Designing a minibinder against the protease Prp, one variant at a time

The target is the ribosomal processing cysteine protease Prp from Bacillota.

Target sequence: MIKATIYHNSRKQLCGYCISGHAGFAQKGEDIVCAAVSILAINTVNAIEQLTTTHFHCNANEQKGGYLKIILSDAEKGINHDTELLLKAMVMGLEDLSKEYKKYIRLNYEEV

Starting binder: SEEKKIERLEEFAWFFLNLSEDNGSEEAVDVFVDGASKMNTPDGKFVKKNKDEFKAFLYKLLNSDPSEDEFERDFEKFIKSLD

Structure prediction before any mutation:
Amino acid sequence: MIKATIYHNSRKQLCGYCISGHAGFAQKGEDIVCAAVSILAINTVNAIEQLTTTHFHCNANEQKGGYLKIILSDAEKGINHDTELLLKAMVMGLEDLSKEYKKYIRLNYEEV
Amino acid sequence: SEEKKIERLEEFAWFFLNLSEDNGSEEAVDVFVDGASKMNTPDGKFVKKNKDEFKAFLYKLLNSDPSEDEFERDFEKFIKSLD
């Protein structure tokens, strides 16, 4: 199971995400979901870095299986509009993937 | 910097491989590398320049199940082989 946790601050602004686990008992050819999730998460990190001035902490490989965690710096001070929009775009993509690949992706939200 | 760009690509490749750990396929590697190569970012441009080599590198790892330390060494060797 791939777990996608979307973080928000006390103001309900998106401020990060953590994608972890593995697809599990997928047949060959069904592992396309791993590539789709990876590209979506990576593109979002790159977009925040290239298109905004928001600083973030990126943690990888902290657990067995896949692990990628992104936390925006100073989330309690408010999130830049453009950066939050990029995170919302990624969440839209993850929600669509979770609907198509319900067996492999669980999406949840968590306050930091 | 060039080192930070390569380090982030290493982290992303390791993340992808571990998501597909038990059931990885060449088709998924192709989708991952092709997608990454289209990003207009320093790591995307690096992948675009070395697309076939990066695919071959990841194909080899699908069957080897490396430790994190083995992957880091193999990735370093891969990068050096492109010079």

Every structure and binding outcome here is a computed best guess, and none has been measured.

1. Binder Phe12→Thr + Ser20→Gln. Both sit in helix 1, where Phe12 rests against target Ile42 and Val45 and Ser20 grazes target Cys34. Predicted binding versus the starting design, our first template: far weaker. The variant cannot be placed reliably, so its contacts are unknown. Threonine is probably too small and polar for that hydrophobic patch, though Gln20 may contribute.

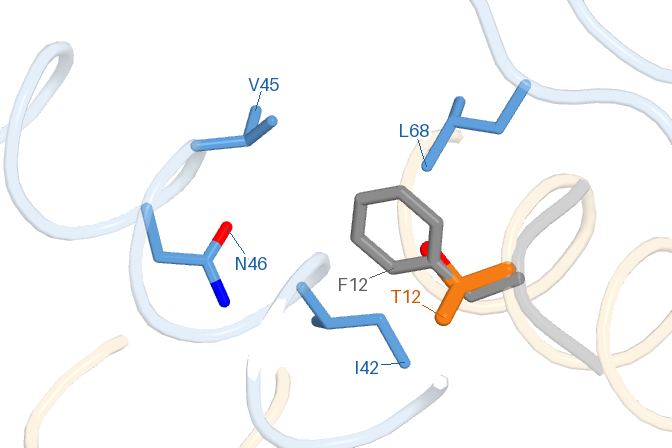
Binder Phe12→Thr near target Ile42 and Val45, with the old side chain gray, the new one orange and target residues blue. Here and below, any dashes link polar atoms that lie close in one sampled model; the text counts only contacts that most of the models share.

2. Phe15→Asp + Leu19→Glu. In helix 1, Phe15 contacts target Ile19, Ser38, Gly66, Tyr67 and Leu68, while Leu19 meets target Ile2, Cys34, Val37 and Gly66. The resulting design is predicted to bind much more loosely than the template. No dependable binding mode emerges, likely because burying carboxylates in these largely nonpolar surroundings is costly.

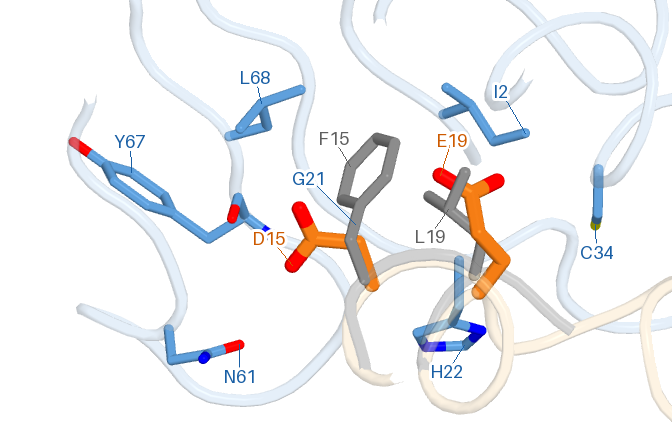
Phe15→Asp + Leu19→Glu, laid onto the earlier design's pose, near target Ile2, Cys34, Tyr67 and Leu68.

3. Leu19→Glu + Pro42→Ala. Besides its side-chain contacts, Leu19 shares a backbone hydrogen bond with target Ala23. Pro42, in helix 3, only brushes target Gln50. The pair is expected to weaken binding. The pose is uncertain, but with the proline so peripheral, the new charge is the likelier cause.

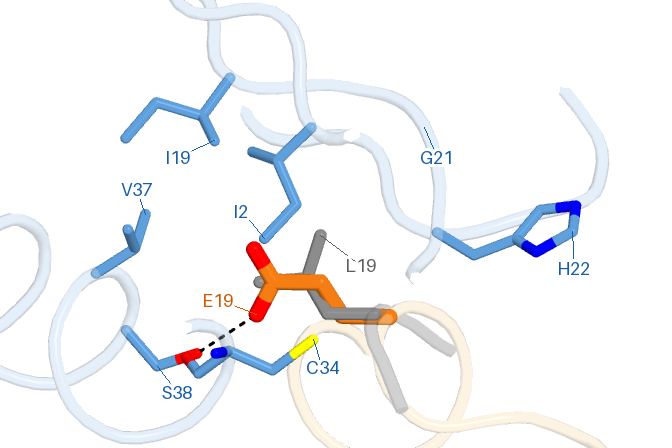
Leu19→Glu among target Ile2, Ile19, Cys34 and Val37.

4. Phe12→Leu + Phe32→Asn. Phe32, in helix 2, covers target Ser38, Ile39 and Ile42, sharing the last with binder Phe12. Set against the template, this variant is modelled as a far weaker binder. It finds no convincing placement, plausibly because the target's hydrophobic helix face loses its aromatic cover.

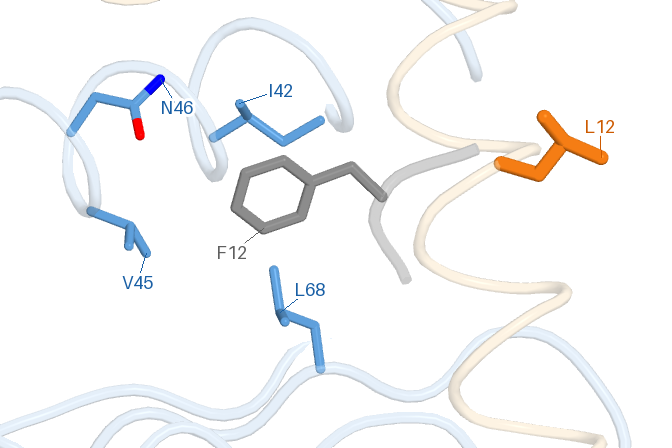
Phe12→Leu, laid onto the earlier design's pose, near target Ile42 and Val45.

5. Phe15→Ile. The original ring lies between the target helix at Ser38 and the target strand at Tyr67 and Leu68. Relative to the template, the substitution makes the predicted interaction weaker. The new contacts are unresolved. Isoleucine is also hydrophobic, so the ring's reach and flat shape seem to matter.

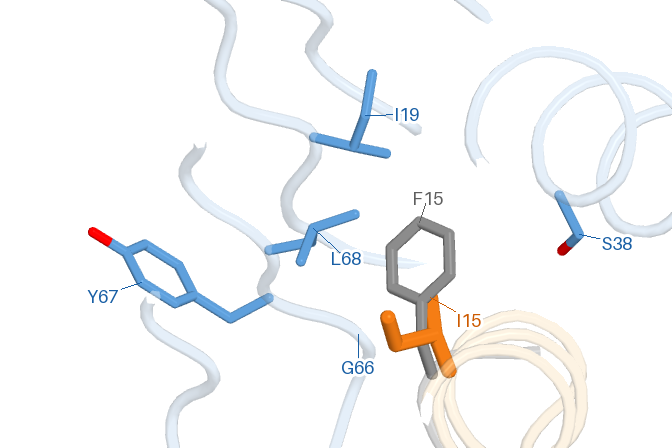
Phe15→Ile beside target Ile19, Ser38, Tyr67 and Leu68.

6. Phe15→Tyr + Asn18→Ser. Phe15 reaches target Ile19 and Leu68, and Asn18, a helical turn along, touches target Gly65. With these substitutions, affinity is predicted to decrease. There is no trustworthy pose to inspect. The tyrosine hydroxyl may lack room or a partner, although Ser18 could share the blame.

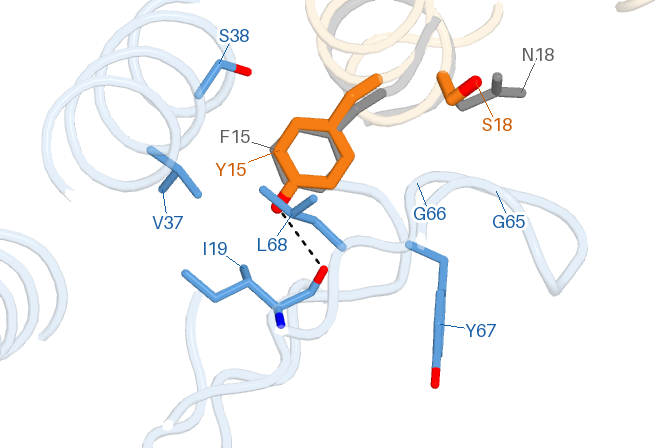
Phe15→Tyr + Asn18→Ser near target Ile19, Ser38, Gly65 and Gly66.

7. Lys4→Gln + Met39→Gln. Lys4, in helix 1, has no lasting target contact, while loop residue Met39 leans on target Ile39, Ile42 and Asn43. Computed binding versus the template: about equivalent, so neither is kept. Gln39 gives up target Ile39 but retains the others and hydrogen-bonds to target Asn43 and Asn46. Polar bonding may offset the lost hydrophobic contact.

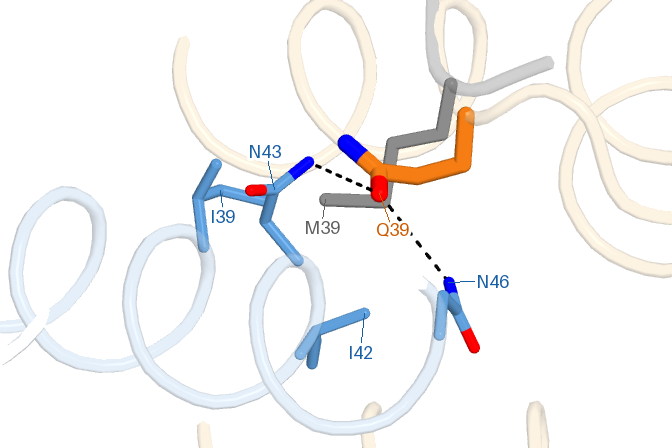
Met39→Gln with target Ile39, Ile42, Asn43 and Asn46.

8. Leu19→Met + Asn23→Leu. Leu19 nestles by target Ile2 and Val37, and loop residue Asn23 skims target Gly24, Phe25, Ala26 and Asp31. The result is predicted to be a looser binder than the template. Its position is unsettled. Flexible methionine may fit less snugly, or Leu23 may suit the exposed target backbone poorly.

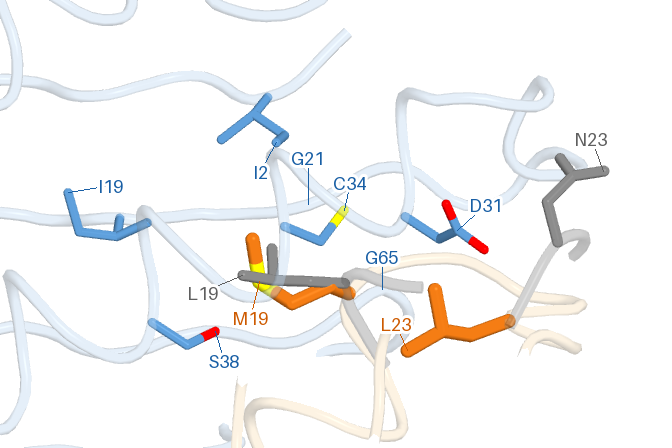
Leu19→Met + Asn23→Leu near target Ile2, Ile19, Asp31 and Cys34.

9. Asn18→Gly + Thr41→Ser. Asn18 touches target Gly65, and loop residue Thr41 meets target Asn46 and Gln50. The pair improves predicted binding and becomes the template. Ser41 hydrogen-bonds to target Asn46. Gly18 makes only glancing contacts, but binder Trp14 trades its packing against target Asn61 for target Lys64 and Gly65, and bonds to the target's Glu62 backbone. Removing a side chain may let that loop settle closer, though either substitution could be responsible.

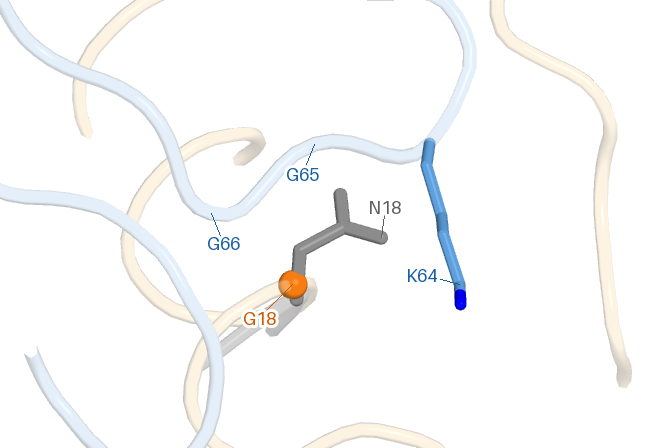
Asn18→Gly opposite target Lys64, Gly65 and Gly66.

10. Leu19→Phe + Glu68→Gly. Leu19 reaches target Ile2 and Val37, and Glu68, in helix 4, lies against target Gln63. Compared with the template, the variant is a weaker binder in the prediction. Phe19 contacts target Ser20, Gly21, Cys34 and Gly66 but loses target Ile2, Val37 and the Ala23 backbone bond, suggesting the ring is too bulky to seat well. Gly68 hardly reaches the target and may also loosen its own helix.

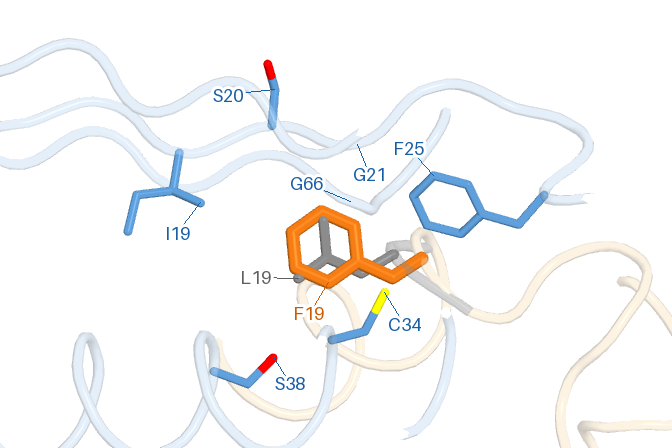
Leu19→Phe with target Ser20, Gly21, Cys34 and Gly66.

11. Glu27→Arg. This helix 2 glutamate touches target Ile32, next to target Asp31. Relative to the template, the substitution makes the modelled interaction stronger, and it is carried forward. Arg27 keeps that contact and forms a salt bridge with target Asp31, while binder Ser25 and Ala28 lose some hold on the aspartate. Replacing like-charge repulsion with attraction probably explains the gain.

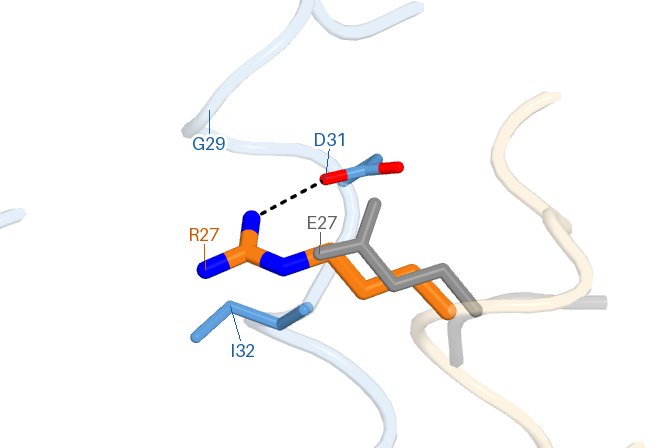
Glu27→Arg beside target Gly29, Asp31 and Ile32.

12. Asp52→Lys. Asp52, in helix 3, makes no persistent contact with the target. After this charge reversal, affinity is expected to stay about where it was, and the template stands. Lys52 finds no partner either, presumably being too far from the interface.

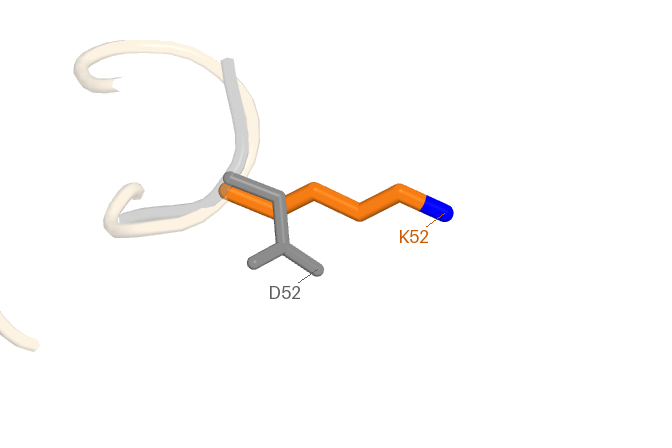
Asp52→Lys, with no target residue close enough to draw.

13. Phe12→Leu, now alone, replaces the ring over target Ile42 and Val45. It greatly weakens predicted binding. No reliable complex results, so this substitution does damage without the Asn32 of variant 4. Leucine probably cannot match the ring's broad surface.

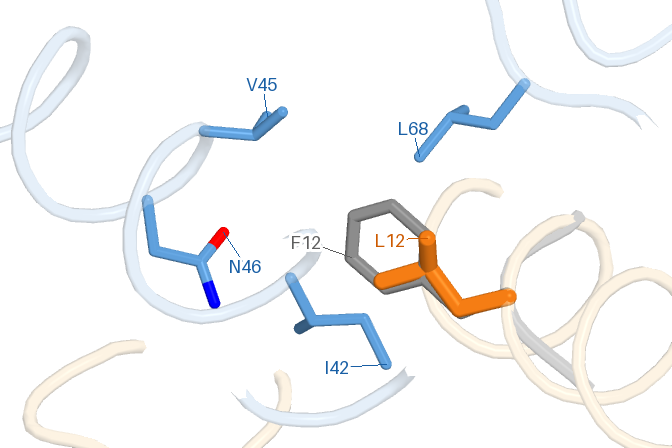
Phe12→Leu near target Ile42, Val45, Asn46 and Leu68.

14. Phe15→Tyr, also alone. In this template, Phe15 touches target Ala41 and Ile42 as well as its earlier partners. Set against the template, the variant is computed to be a far weaker binder. Its placement is unclear, but the only addition is a hydroxyl, which points to a tight, nonpolar pocket.

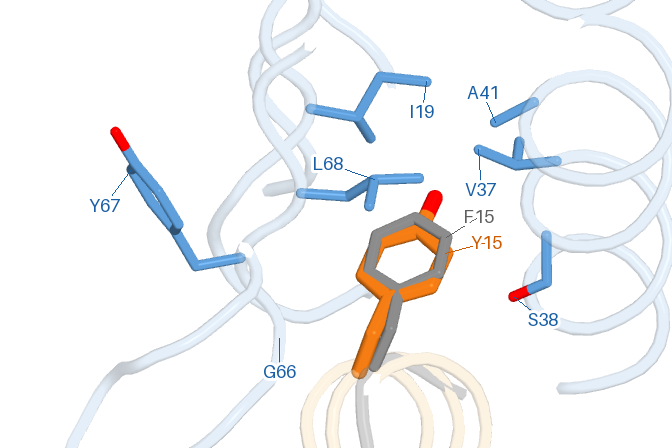
Phe15→Tyr among target Ile19, Val37, Ala41 and Leu68.

15. Phe12→Ile again changes the side chain covering target Ile42 and Val45. Relative to the template, it makes the predicted interaction much weaker. No contacts can be assigned with confidence. Together with threonine and leucine, this suggests that a smaller side chain cannot stand in for the ring, even a hydrophobic one.

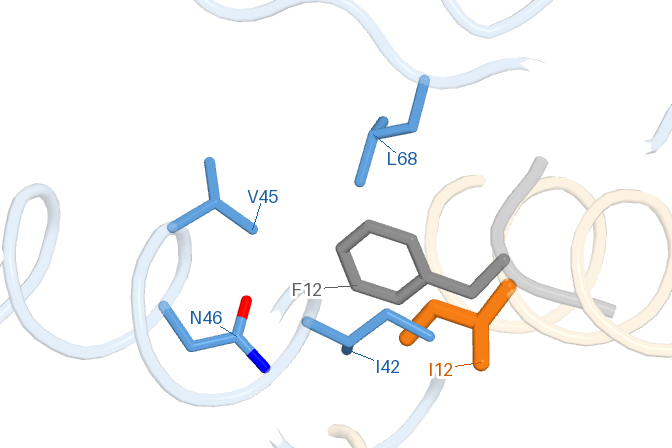
Phe12→Ile beside target Ile42 and Val45.

16. Phe16→Met + Ser20→Glu. In helix 1, Phe16 lies across target Cys34, Ala35 and Ser38, and Ser20 touches the same cysteine. With both replaced, affinity is expected to fall sharply. The binding mode is left undefined. Methionine may cover these small residues poorly, or Glu20 may be repelled by target Asp31.

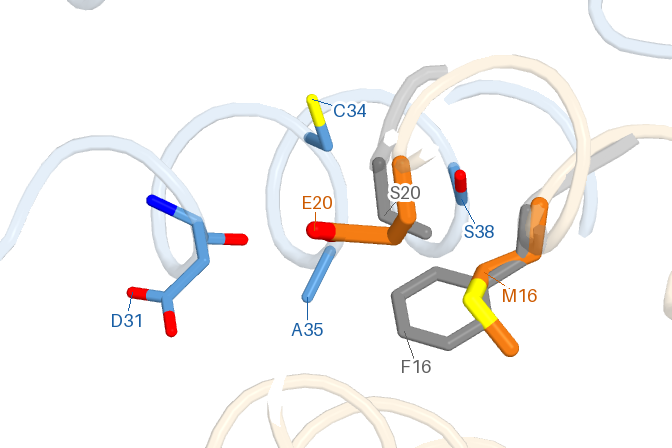
Phe16→Met + Ser20→Glu near target Asp31, Cys34, Ala35 and Ser38.

17. Asp22→Pro + Glu68→Arg. Loop residue Asp22 contacts target Gly24, and Glu68 contacts target Gln63. The pair strengthens predicted binding and gives the new template. Both contacts persist, with Pro22 adding target Phe25 and Arg68 adding target Asn61. New backbone hydrogen bonds link binder Trp14 to target Gly66 and binder Gly18 to target His22, and binder Lys4 pairs with target Glu49, although binder Asn23 loses some contacts. Proline may stiffen the loop and arginine may extend the binder's reach, but their shares cannot be separated.

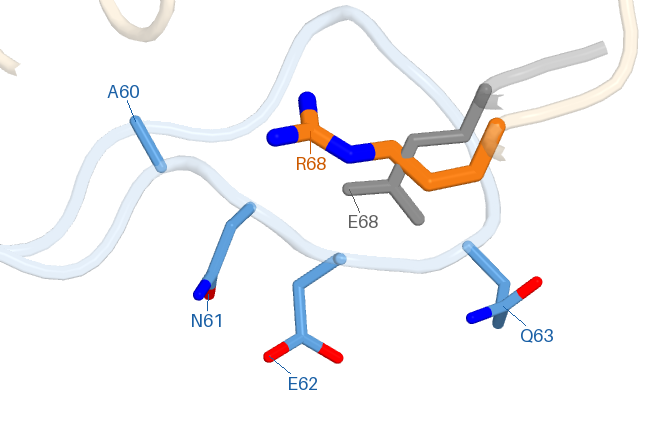
Glu68→Arg beside target Asn61, Glu62 and Gln63.

18. Asn23→Ser + Phe71→Lys. Asn23 now touches target Phe25 and bonds to the target's Ala26 backbone, while Phe71, in helix 4, has no stable target contact. The resulting design is modelled as a looser binder than the template. Ser23 keeps those contacts and adds a bond to the target's Gly24 backbone, so the local contacts do not explain the drop. Elsewhere, binder Trp14 loses target Glu62 and Lys64, and binder Lys4 loses its salt bridge. Lys71, still off the interface, may disturb the binder's own packing.

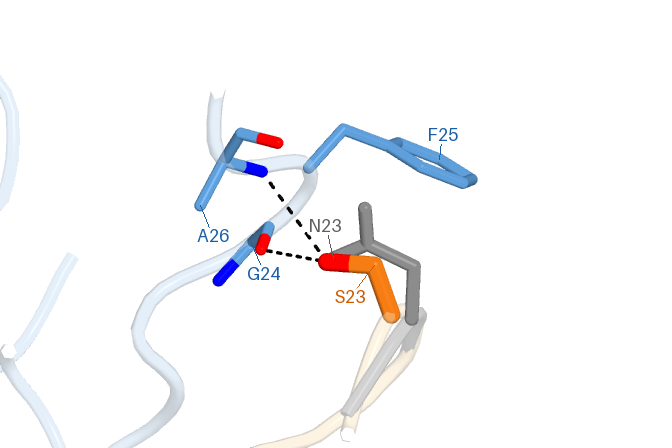
Asn23→Ser with target Gly24, Phe25 and Ala26.

19. Glu11→Gln + Val29→Ile. Glu11, in helix 1, rests on target Ala60, and Val29, in helix 2, has no regular target partner. The pair has essentially no effect on predicted binding and is not kept. Ile29 stays out of contact, while Gln11 retains target Ala60 and bonds to the target's Cys58 backbone. That hydrogen bond may merely replace one made with water.

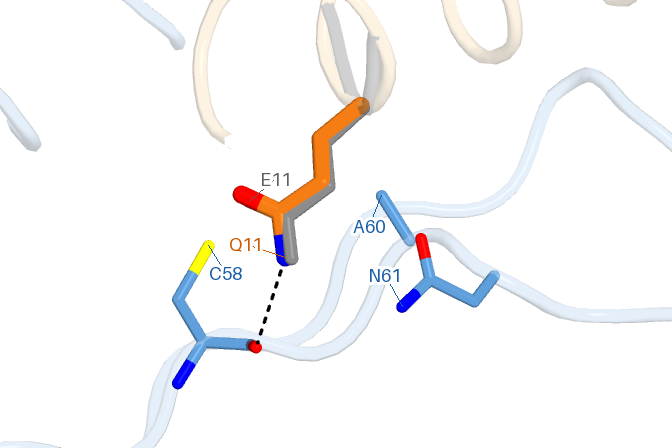
Glu11→Gln near target Cys58, Ala60 and Asn61.

The best design is variant 17, which carries Asn18→Gly + Asp22→Pro + Glu27→Arg + Thr41→Ser + Glu68→Arg. Its interface is confidently modelled, and it is predicted to bind far better than the starting design.

Final sequence: SEEKKIERLEEFAWFFLGLSEPNGSERAVDVFVDGASKMNSPDGKFVKKNKDEFKAFLYKLLNSDPSRDEFERDFEKFIKSLD

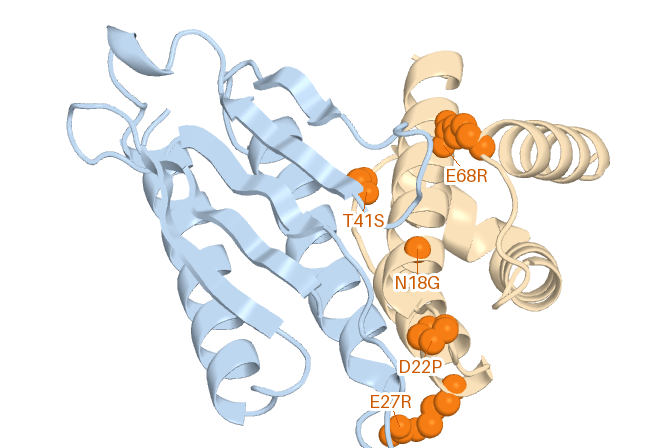
The final complex, with the target pale blue, the binder pale orange and side chains that differ from the start as orange spheres.

Against Prp, the predictions favor a closely fitted hydrophobic face on binder helix 1. The clearest needs are phenylalanine at 12, over target Ile42 and Val45, and at 15, by target Ile19 and Leu68. Binder Leu19, Phe16 and, on helix 2, Phe32 also look worth keeping, though they were only changed alongside other residues.

Around that core, the predictions favor arginine at binder position 27, facing target Asp31. They also favor the small Gly18 together with Ser41, and Pro22 together with Arg68, each supported only as a pair. Binder position 39 appears to accept methionine or glutamine, and position 11 glutamate or glutamine. They argue against smaller aliphatic residues at 12 or 15, a hydroxyl on the ring at 15, acidic residues in the hydrophobic core and probably extra bulk at 19. An added hydrogen bond at the rim does not by itself promise tighter predicted binding.